Biochemist: The target is FliT, a flagellar protein from Pseudomonadota, and the binder is a 123-residue nanobody.

Target: MEQWTQDEAIAFECARECITDLMGIQSGLLCEEENKPNPDQASIDKYKAELSRLVRERTALTVTNQTEIARVRSEYGAMVRAWRASHKAMVQ

Starting nanobody: QLQLVESGGGLVQAGGSLRLSCTASGFALIMGWFRQGPGKEREFVASIVSDGSIINYADSVKGRFTISRDNAKNTLYLQMNSLKSEDTAVYYCAATNRLFLGLLRSDDGYDYWGKGTRVTVSS

The two are predicted to dock like this:
């Protein structure tokens, strides 16, 4: 039986969205590598493994594990924000 | 082809403090510190994202070490306080512009490496 607040549910959804955003970034990086004239297979394998890991992590996340939710939001949110800022900075 | 150059290593007494620096030749999305003690494998210390958010610290250094970066200077810092003899190691700066997220606490997550700076903590 689950007992959780609206704040806990919002935090859970935010953590899942951080993971989803990172999956999108990873897919883009994979696509970029695959489209190179001489792609590096080791990097491709690493990106694919990371996508699989992120799928598993998102699936395993539960609203009751607020410690893990906080970790995901903090760490993955930072990565998403930094990635997006670096792409904006590359307008030149 | 990012170049990383560490500095600030030296001899320090237990309980003391030391600040390491690493200058990068250009932008790096993620930077981190690793260390290799005598007869040991290289281990993760801390990493930081370009927006200043800290990804993690190794449990052995939490509360004693602080990672930071100055993007205007492309410089990564490691403030080491309350130093212990087990902190004796060669400290390596590492960087990447690729996101191997599950590998950011291991060597495999980083593409560029400095040559290291030695820290010796005497008792």
């Amino acid at each position: 039986m689950e007992q959780w607040t609206q704040d806990e549910a919002i935090a859970f959804e935010c953590a899942r969205e951080c993971i989803t955003d990172l999956m999108g970034i990873q897919s883009g990086l994979l696509c970029e590598e695959e489209n190179k004239p001489n792609p590096d297979q080791a990097s491709i394998d690493k990106y694919k493994a990371e996508l699989s890991r992120l799928v598993r992590e998102r699936t395993a996340l539960t609203v009751t594990n607020q410690t893990e939710i906080a970790r995901v939001r903090s760490e993955y949110g930072a990565m998403v924000r930094a990635w997006r800022a670096s792409h904006k900075a590359m307008v030149q | 082809q990012l170049q990383l150059v560490e500095s600030g290593g030296g001899l320090v007494q237990a309980g003391g403090s030391l600040r390491l620096s690493c200058t990068a030749s250009g932008f790096a999305l993620i930077m981190g510190w690793f260390r290799q003690g005598p007869g040991k494998e290289r281990e993760f210390v801390a990493s930081i994202v370009s927006d200043g958010s800290i990804i993690n610290y190794a449990d052995s250094v939490k509360g004693r070490f602080t990672i930071s970066r100055d993007n205007a200077k492309n410089t990564l810092y490691l403030q080491m306080n309350s130093l212990k003899s087990e902190d004796t190691a060669v400290y390596y700066c590492a960087a990447t512009n690729r996101l191997f997220l599950g590998l950011l606490r291991s060597d495999d997550g980083y593409d560029y490496w400095g040559k290291g700076t030695r820290v010796t903590v005497s008792s």

Where is the site?

Structural biologist: It lies across several helices, where the target's hydrophobic L22, M79, A82 and W83 adjoin a more polar stretch containing K46, Y47 and E50. Numbering runs sequentially along each chain, with no antibody scheme. All structures and binding effects here come from computation, not measurement.

Biochemist: Binder G102 makes a backbone hydrogen bond to target E50. Is G102Y a downgrade from the starting design?

Structural biologist: No, it is predicted to be a lateral move. The tyrosine rests against target E50 and R53 and hydrogen-bonds to R53, perhaps only compensating for the backbone bond, which is no longer seen. The starting design stays.

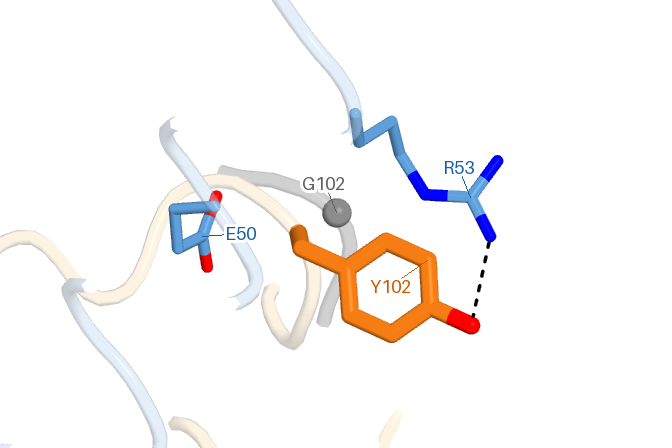
G102Y beside target E50 and R53, with the old side chain gray, the new one orange and target residues blue. In every panel, a dashed line is a polar contact in that particular model; the discussion ignores those that don't recur across predictions.

Biochemist: Binder F27 touches target S86, and F100 lies against target K46 and Y47. Is the variant with F27S and F100Q a tighter or looser binder?

Structural biologist: Looser, by prediction, and it cannot be placed reliably on the target. Replacing aromatic rings with smaller polar groups probably costs packing, though neither mutation can be blamed individually.

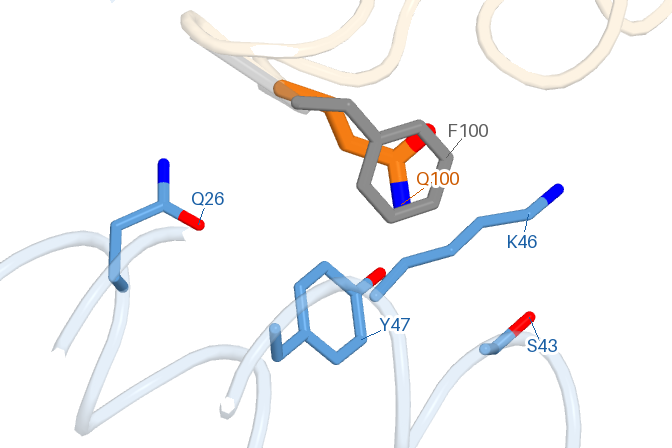
F100Q with target Q26, S43, K46 and Y47.

Biochemist: Binder S50 grazes target A82, while G102 has its backbone bond to target E50. Is S50V with G102E worth pursuing?

Structural biologist: Not for binding, which is predicted to be unchanged. V50 only brushes target A82 and S86. E102 forms a salt bridge with target R53 but sits near the negative E50, so attraction and repulsion may cancel. Elsewhere, binder I54 gains contact with target A78, D51 loses its salt bridge to target R81, and I55 and L104 leave target M79.

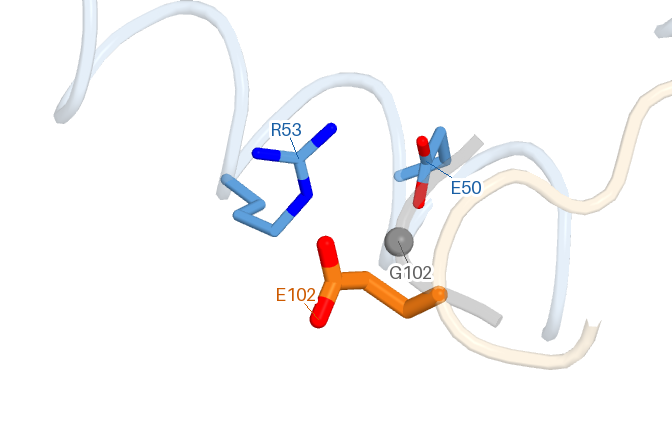
G102E with target E50 and R53.

Biochemist: Binder I55 contacts target M79, while L99 meets target W83 and makes a backbone hydrogen bond to Q26. Is I55P with L99N favourable or unfavourable?

Structural biologist: Unfavourable in the predictions, with no dependable pose. Proline may distort the backbone, and asparagine may be too polar beside target W83. Either could account for the loss.

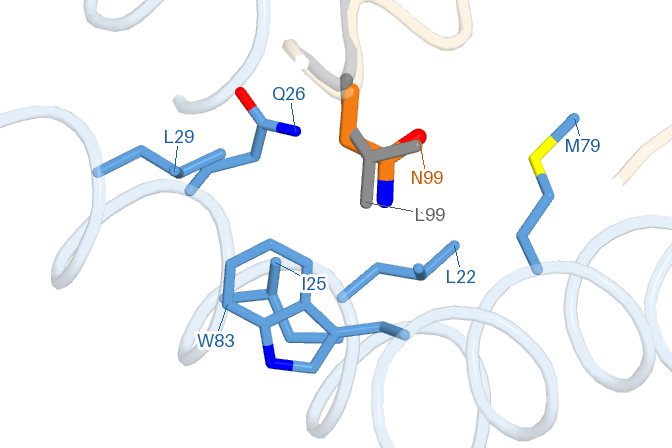
L99N with target L22, I25, Q26, L29, M79 and W83.

Biochemist: Binder V49 sits against target A78 and A82. Tell me if V49I compromises binding.

Structural biologist: It doesn't; it strengthens predicted binding. I49 now packs against target M79, while binder L104 loses that contact. The extra carbon plausibly reaches the methionine while keeping valine's branched, hydrophobic character. This becomes the best design so far.

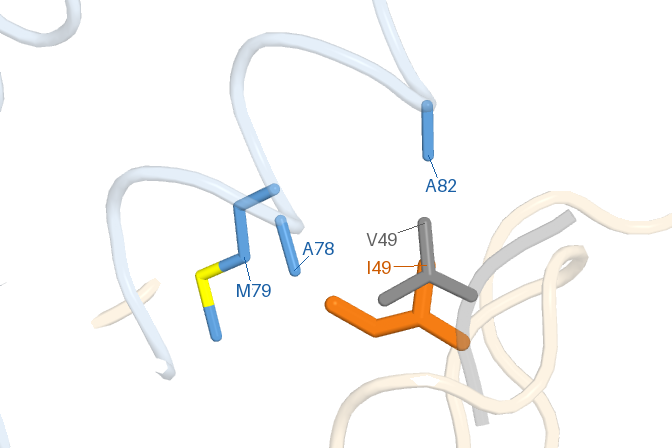
V49I with target A78, M79 and A82.

Biochemist: With I49 carried forward, does F100N, replacing the binder's ring against target K46 and Y47, weaken or strengthen binding?

Structural biologist: It is expected to weaken it, and no convincing pose emerges. A short amide probably cannot replace the broad surface that phenylalanine offers to the tyrosine ring and the lysine's carbon chain.

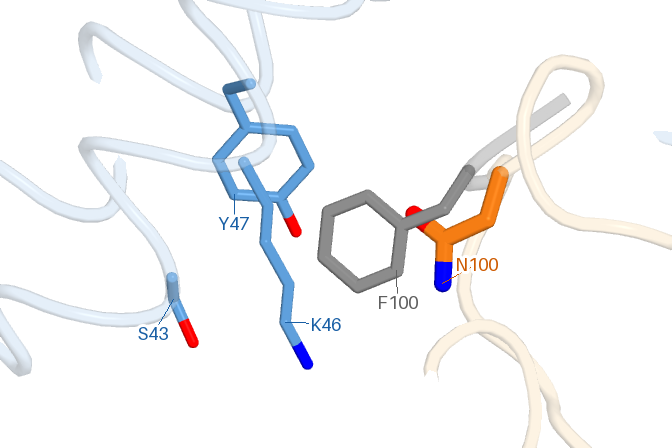
F100N laid onto the earlier design's pose, with target S43, K46 and Y47.

Biochemist: Binder I49 touches target M79, and R98 hydrogen-bonds to target S43. Is I49F with R98N a downgrade from the best design so far?

Structural biologist: Yes, a large predicted downgrade, with the placement too uncertain to read contacts. Phenylalanine may crowd the helix, and asparagine may fall short of target S43, but their effects cannot be separated.

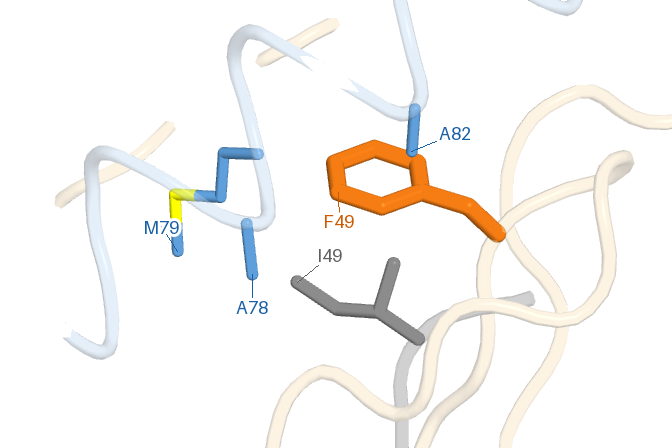
I49F with target A78, M79 and A82.

Biochemist: Binder L101 contacts target L22, E50 and M79, and both it and G102 make backbone bonds to E50. Is L101V with G102I tighter or looser?

Structural biologist: Neither; computed affinity is about the same. V101 keeps its backbone bond and meets target Y76 and M79, while I102 leans on target R53 without glycine's bond. It looks like an even exchange, and the variant is set aside.

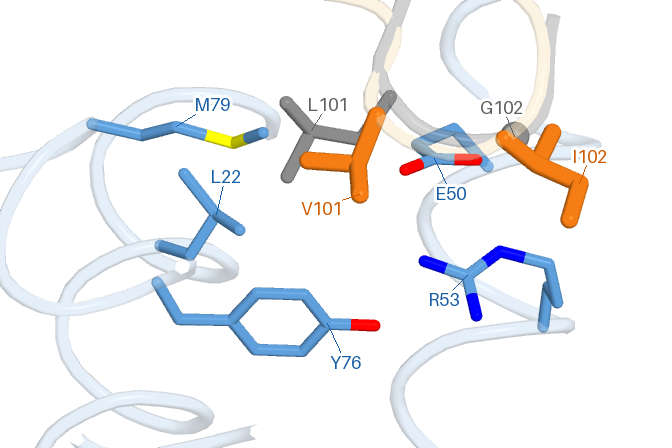
L101V and G102I with target L22, E50, R53, Y76 and M79.

Biochemist: Binder D108 has a backbone hydrogen bond with target K46. Is D108E worth pursuing?

Structural biologist: Not for binding; the prediction hardly moves. E108 only skims target K46, and binder L103 stops packing against that lysine. Those contacts seem dispensable here, at least with the negative charge retained.

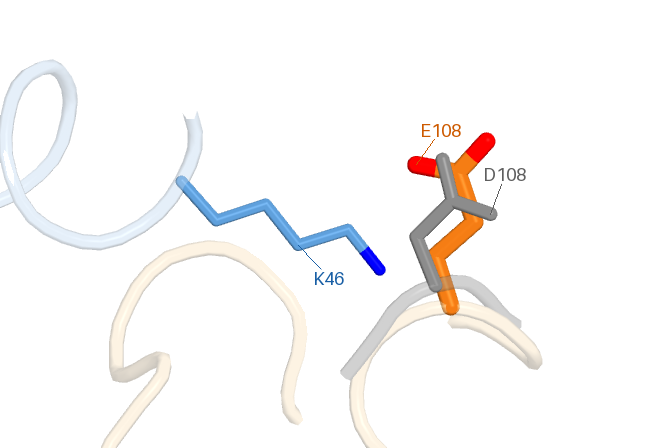
D108E with target K46.

Biochemist: Binder N56 has no consistent contact with the target. Is N56I favourable or unfavourable?

Structural biologist: It is predicted to be unfavourable. I56 makes no consistent contact either, although binder L101 loses its packing against target E50. The local contacts don't explain the result; an indirect effect on loop shape is possible.

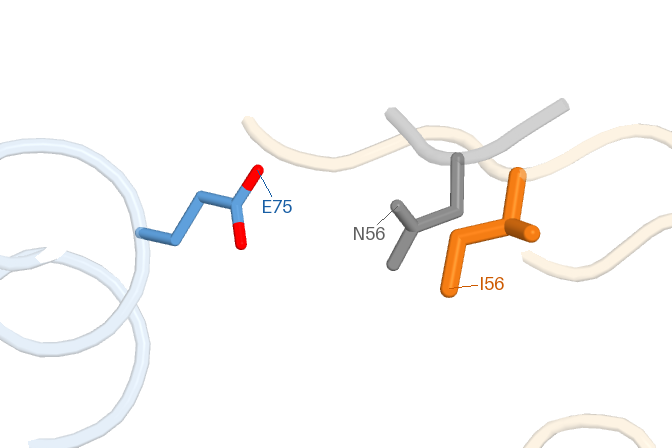
N56I with target E75.

Biochemist: Binder L29 lies against target A82 and W83, and L101 against target L22, E50 and M79. Tell me if L29F with L101V compromises binding.

Structural biologist: It doesn't; modelled binding strengthens. F29 covers target A82, W83 and now S86, V101 meets target L22 and Y76, and binder S50 gains a hydrogen bond to target S86. The larger ring may cover this patch better, but neither mutation appears alone, so the credit belongs to the pair. Both join I49 in the best design so far.

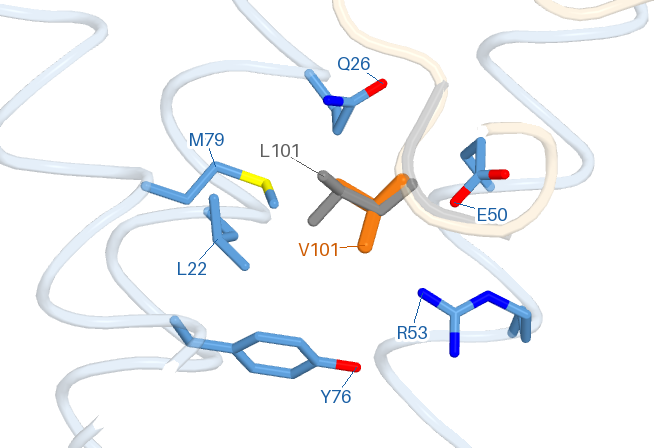
L101V with target L22, Q26, E50, R53, Y76 and M79.

Biochemist: Binder I54 touches target E75, A78 and M79. Does I54L weaken or strengthen binding?

Structural biologist: It strengthens predicted binding and is carried forward. The leucine keeps target E75 and M79, while binder I49 takes over target A78. Binder R98 also no longer sits near the like-charged target K46. Moving the side chain's branch point may let its neighbours settle more comfortably.

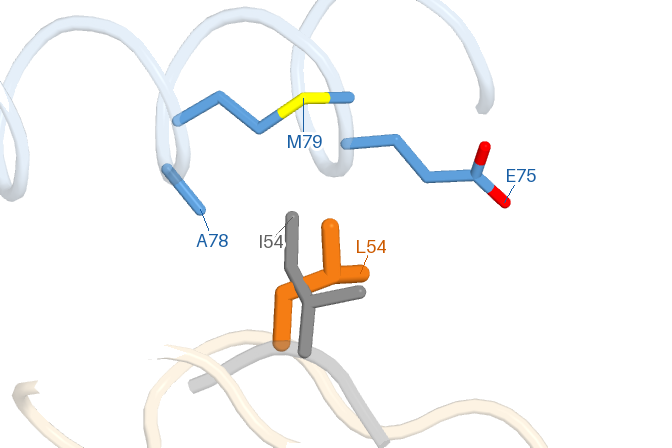
Binder I54L with target E75, A78 and M79.

Biochemist: Binder L104 now only grazes target M79. Should L104I be considered a downgrade?

Structural biologist: No, essentially a lateral move in the predictions. I104 does pack against target M79, but other binder residues already reach that methionine, so more contact may add little. L104 stays.

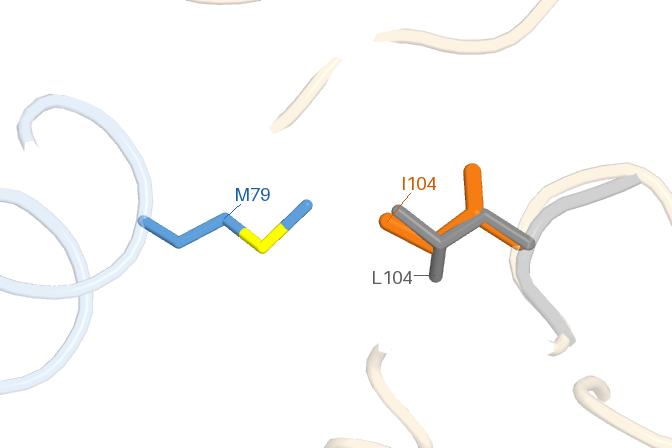
L104I with target M79.

Biochemist: Binder F100 rests on target K46 and Y47, and G102 makes its backbone bond to target E50. Is F100W with G102Y tighter or looser than the best design so far?

Structural biologist: Far tighter, by prediction, and both are kept. W100 spans target K46, Y47 and E50. Y102 retains the backbone bond, lies along target E50, R53 and L54, and hydrogen-bonds to target E57. Binder F29 and I49 also gain contact with target M79, and L99 with target L22. The large rings plausibly seat the whole loop better. G102Y alone is neutral in the starting design, so any benefit from it seems to need W100 or the intervening mutations.

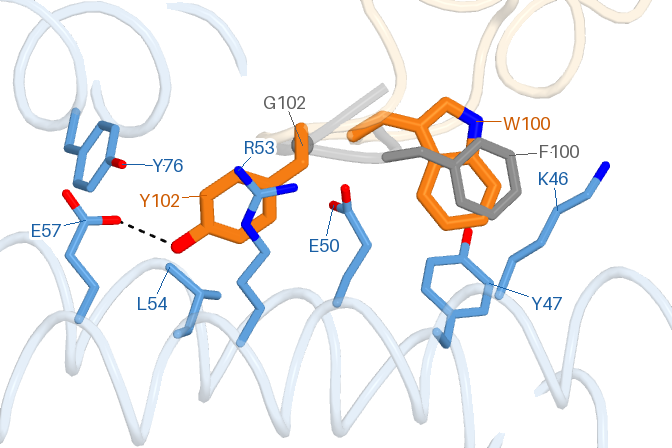
F100W and G102Y with target K46, Y47, E50, R53, L54, E57 and Y76.

Biochemist: Those binder rings now cover the target helix from K46 to E57. Is W100L with Y102I worth pursuing?

Structural biologist: No, it is predicted to bind far worse. L100 keeps target K46 and Y47 but loses E50, while I102 keeps target E50 and R53 but loses L54 and E57. Nearby contacts shift too, including loss of binder L103's backbone bond to target E50. Hydrophobicity alone apparently cannot replace the rings' reach and hydrogen bonding.

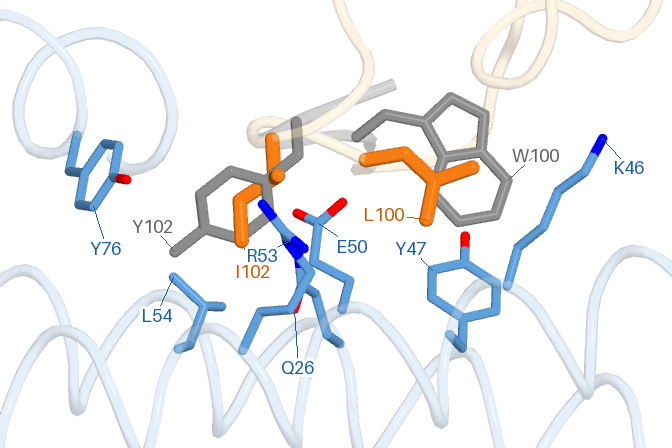
W100L and Y102I with target Q26, K46, Y47, E50, R53, L54 and Y76.

Biochemist: Binder W100 contacts target K46, Y47 and E50. Is W100H alone favourable or unfavourable?

Structural biologist: Strongly unfavourable for computed binding. Histidine merely brushes target E50 and M79. Binder R98 loses its bond to target S43 and approaches the positive K46, while binder L99 and V101 lose some packing. The smaller, more polar ring probably cannot support the loop as tryptophan does.

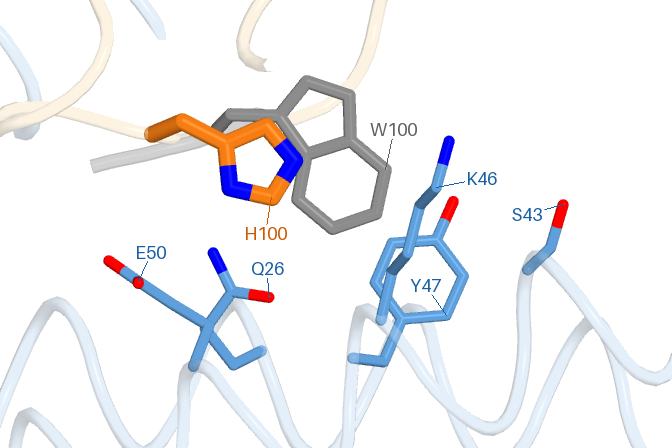
W100H with target Q26, S43, K46, Y47 and E50.

Biochemist: Binder Y102 engages target E50, R53, L54 and E57, and D108 has its backbone bond with target K46. Does Y102R with D108E weaken or strengthen binding?

Structural biologist: It weakens predicted binding sharply. R102 contacts only target R53, E108 scarcely reaches target K46, and binder L99, V101 and L103 each lose some packing. Since D108E alone is neutral in an earlier design, losing the tyrosine is the likelier cause, though this variant doesn't isolate it.

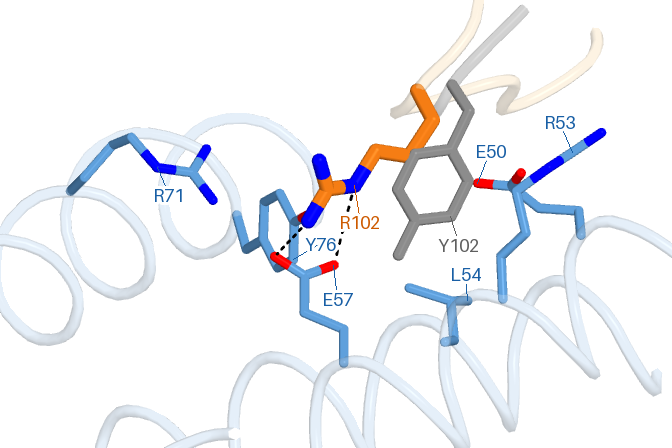
Y102R with target E50, R53, L54, E57, R71 and Y76.

Biochemist: Which design is best overall?

Structural biologist: The one carrying L29F, V49I, I54L, F100W, L101V and G102Y. It is predicted to bind far better than the start, with a confidently modelled interface.

Final nanobody: QLQLVESGGGLVQAGGSLRLSCTASGFAFIMGWFRQGPGKEREFVASIISDGSLINYADSVKGRFTISRDNAKNTLYLQMNSLKSEDTAVYYCAATNRLWVYLLRSDDGYDYWGKGTRVTVSS

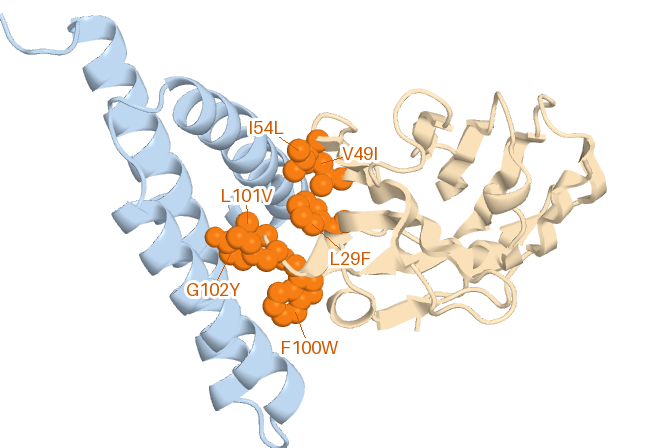
The whole final complex, with the target pale blue, the binder pale orange and side chains that differ from the start as orange spheres.

Biochemist: What does this target want from a binder?

Structural biologist: The predictions favour an interface centred on binder residues 98 to 103. Large aromatics, W100 and Y102 together, lie along the target's charged helix, with the tyrosine bonding to target E57. Binder L99 and V101 supply aliphatic packing around target L22, R98 bonds to target S43, and backbone hydrogen bonds tie the loop to target Q26 and E50.

Against the target stretch from E75 to S86, they favour closely fitting hydrophobic side chains on the binder: phenylalanines at 27 and 29, isoleucine at 49 and leucine at 54.

They argue against smaller polar residues at binder position 100 and isoleucine at 56. Replacing Y102, or introducing S27, F49, P55, N98 or N99, also fares badly, though only paired mutations support those warnings. An added contact or salt bridge does not by itself promise better predicted binding; how the side chains fit together seems to matter more.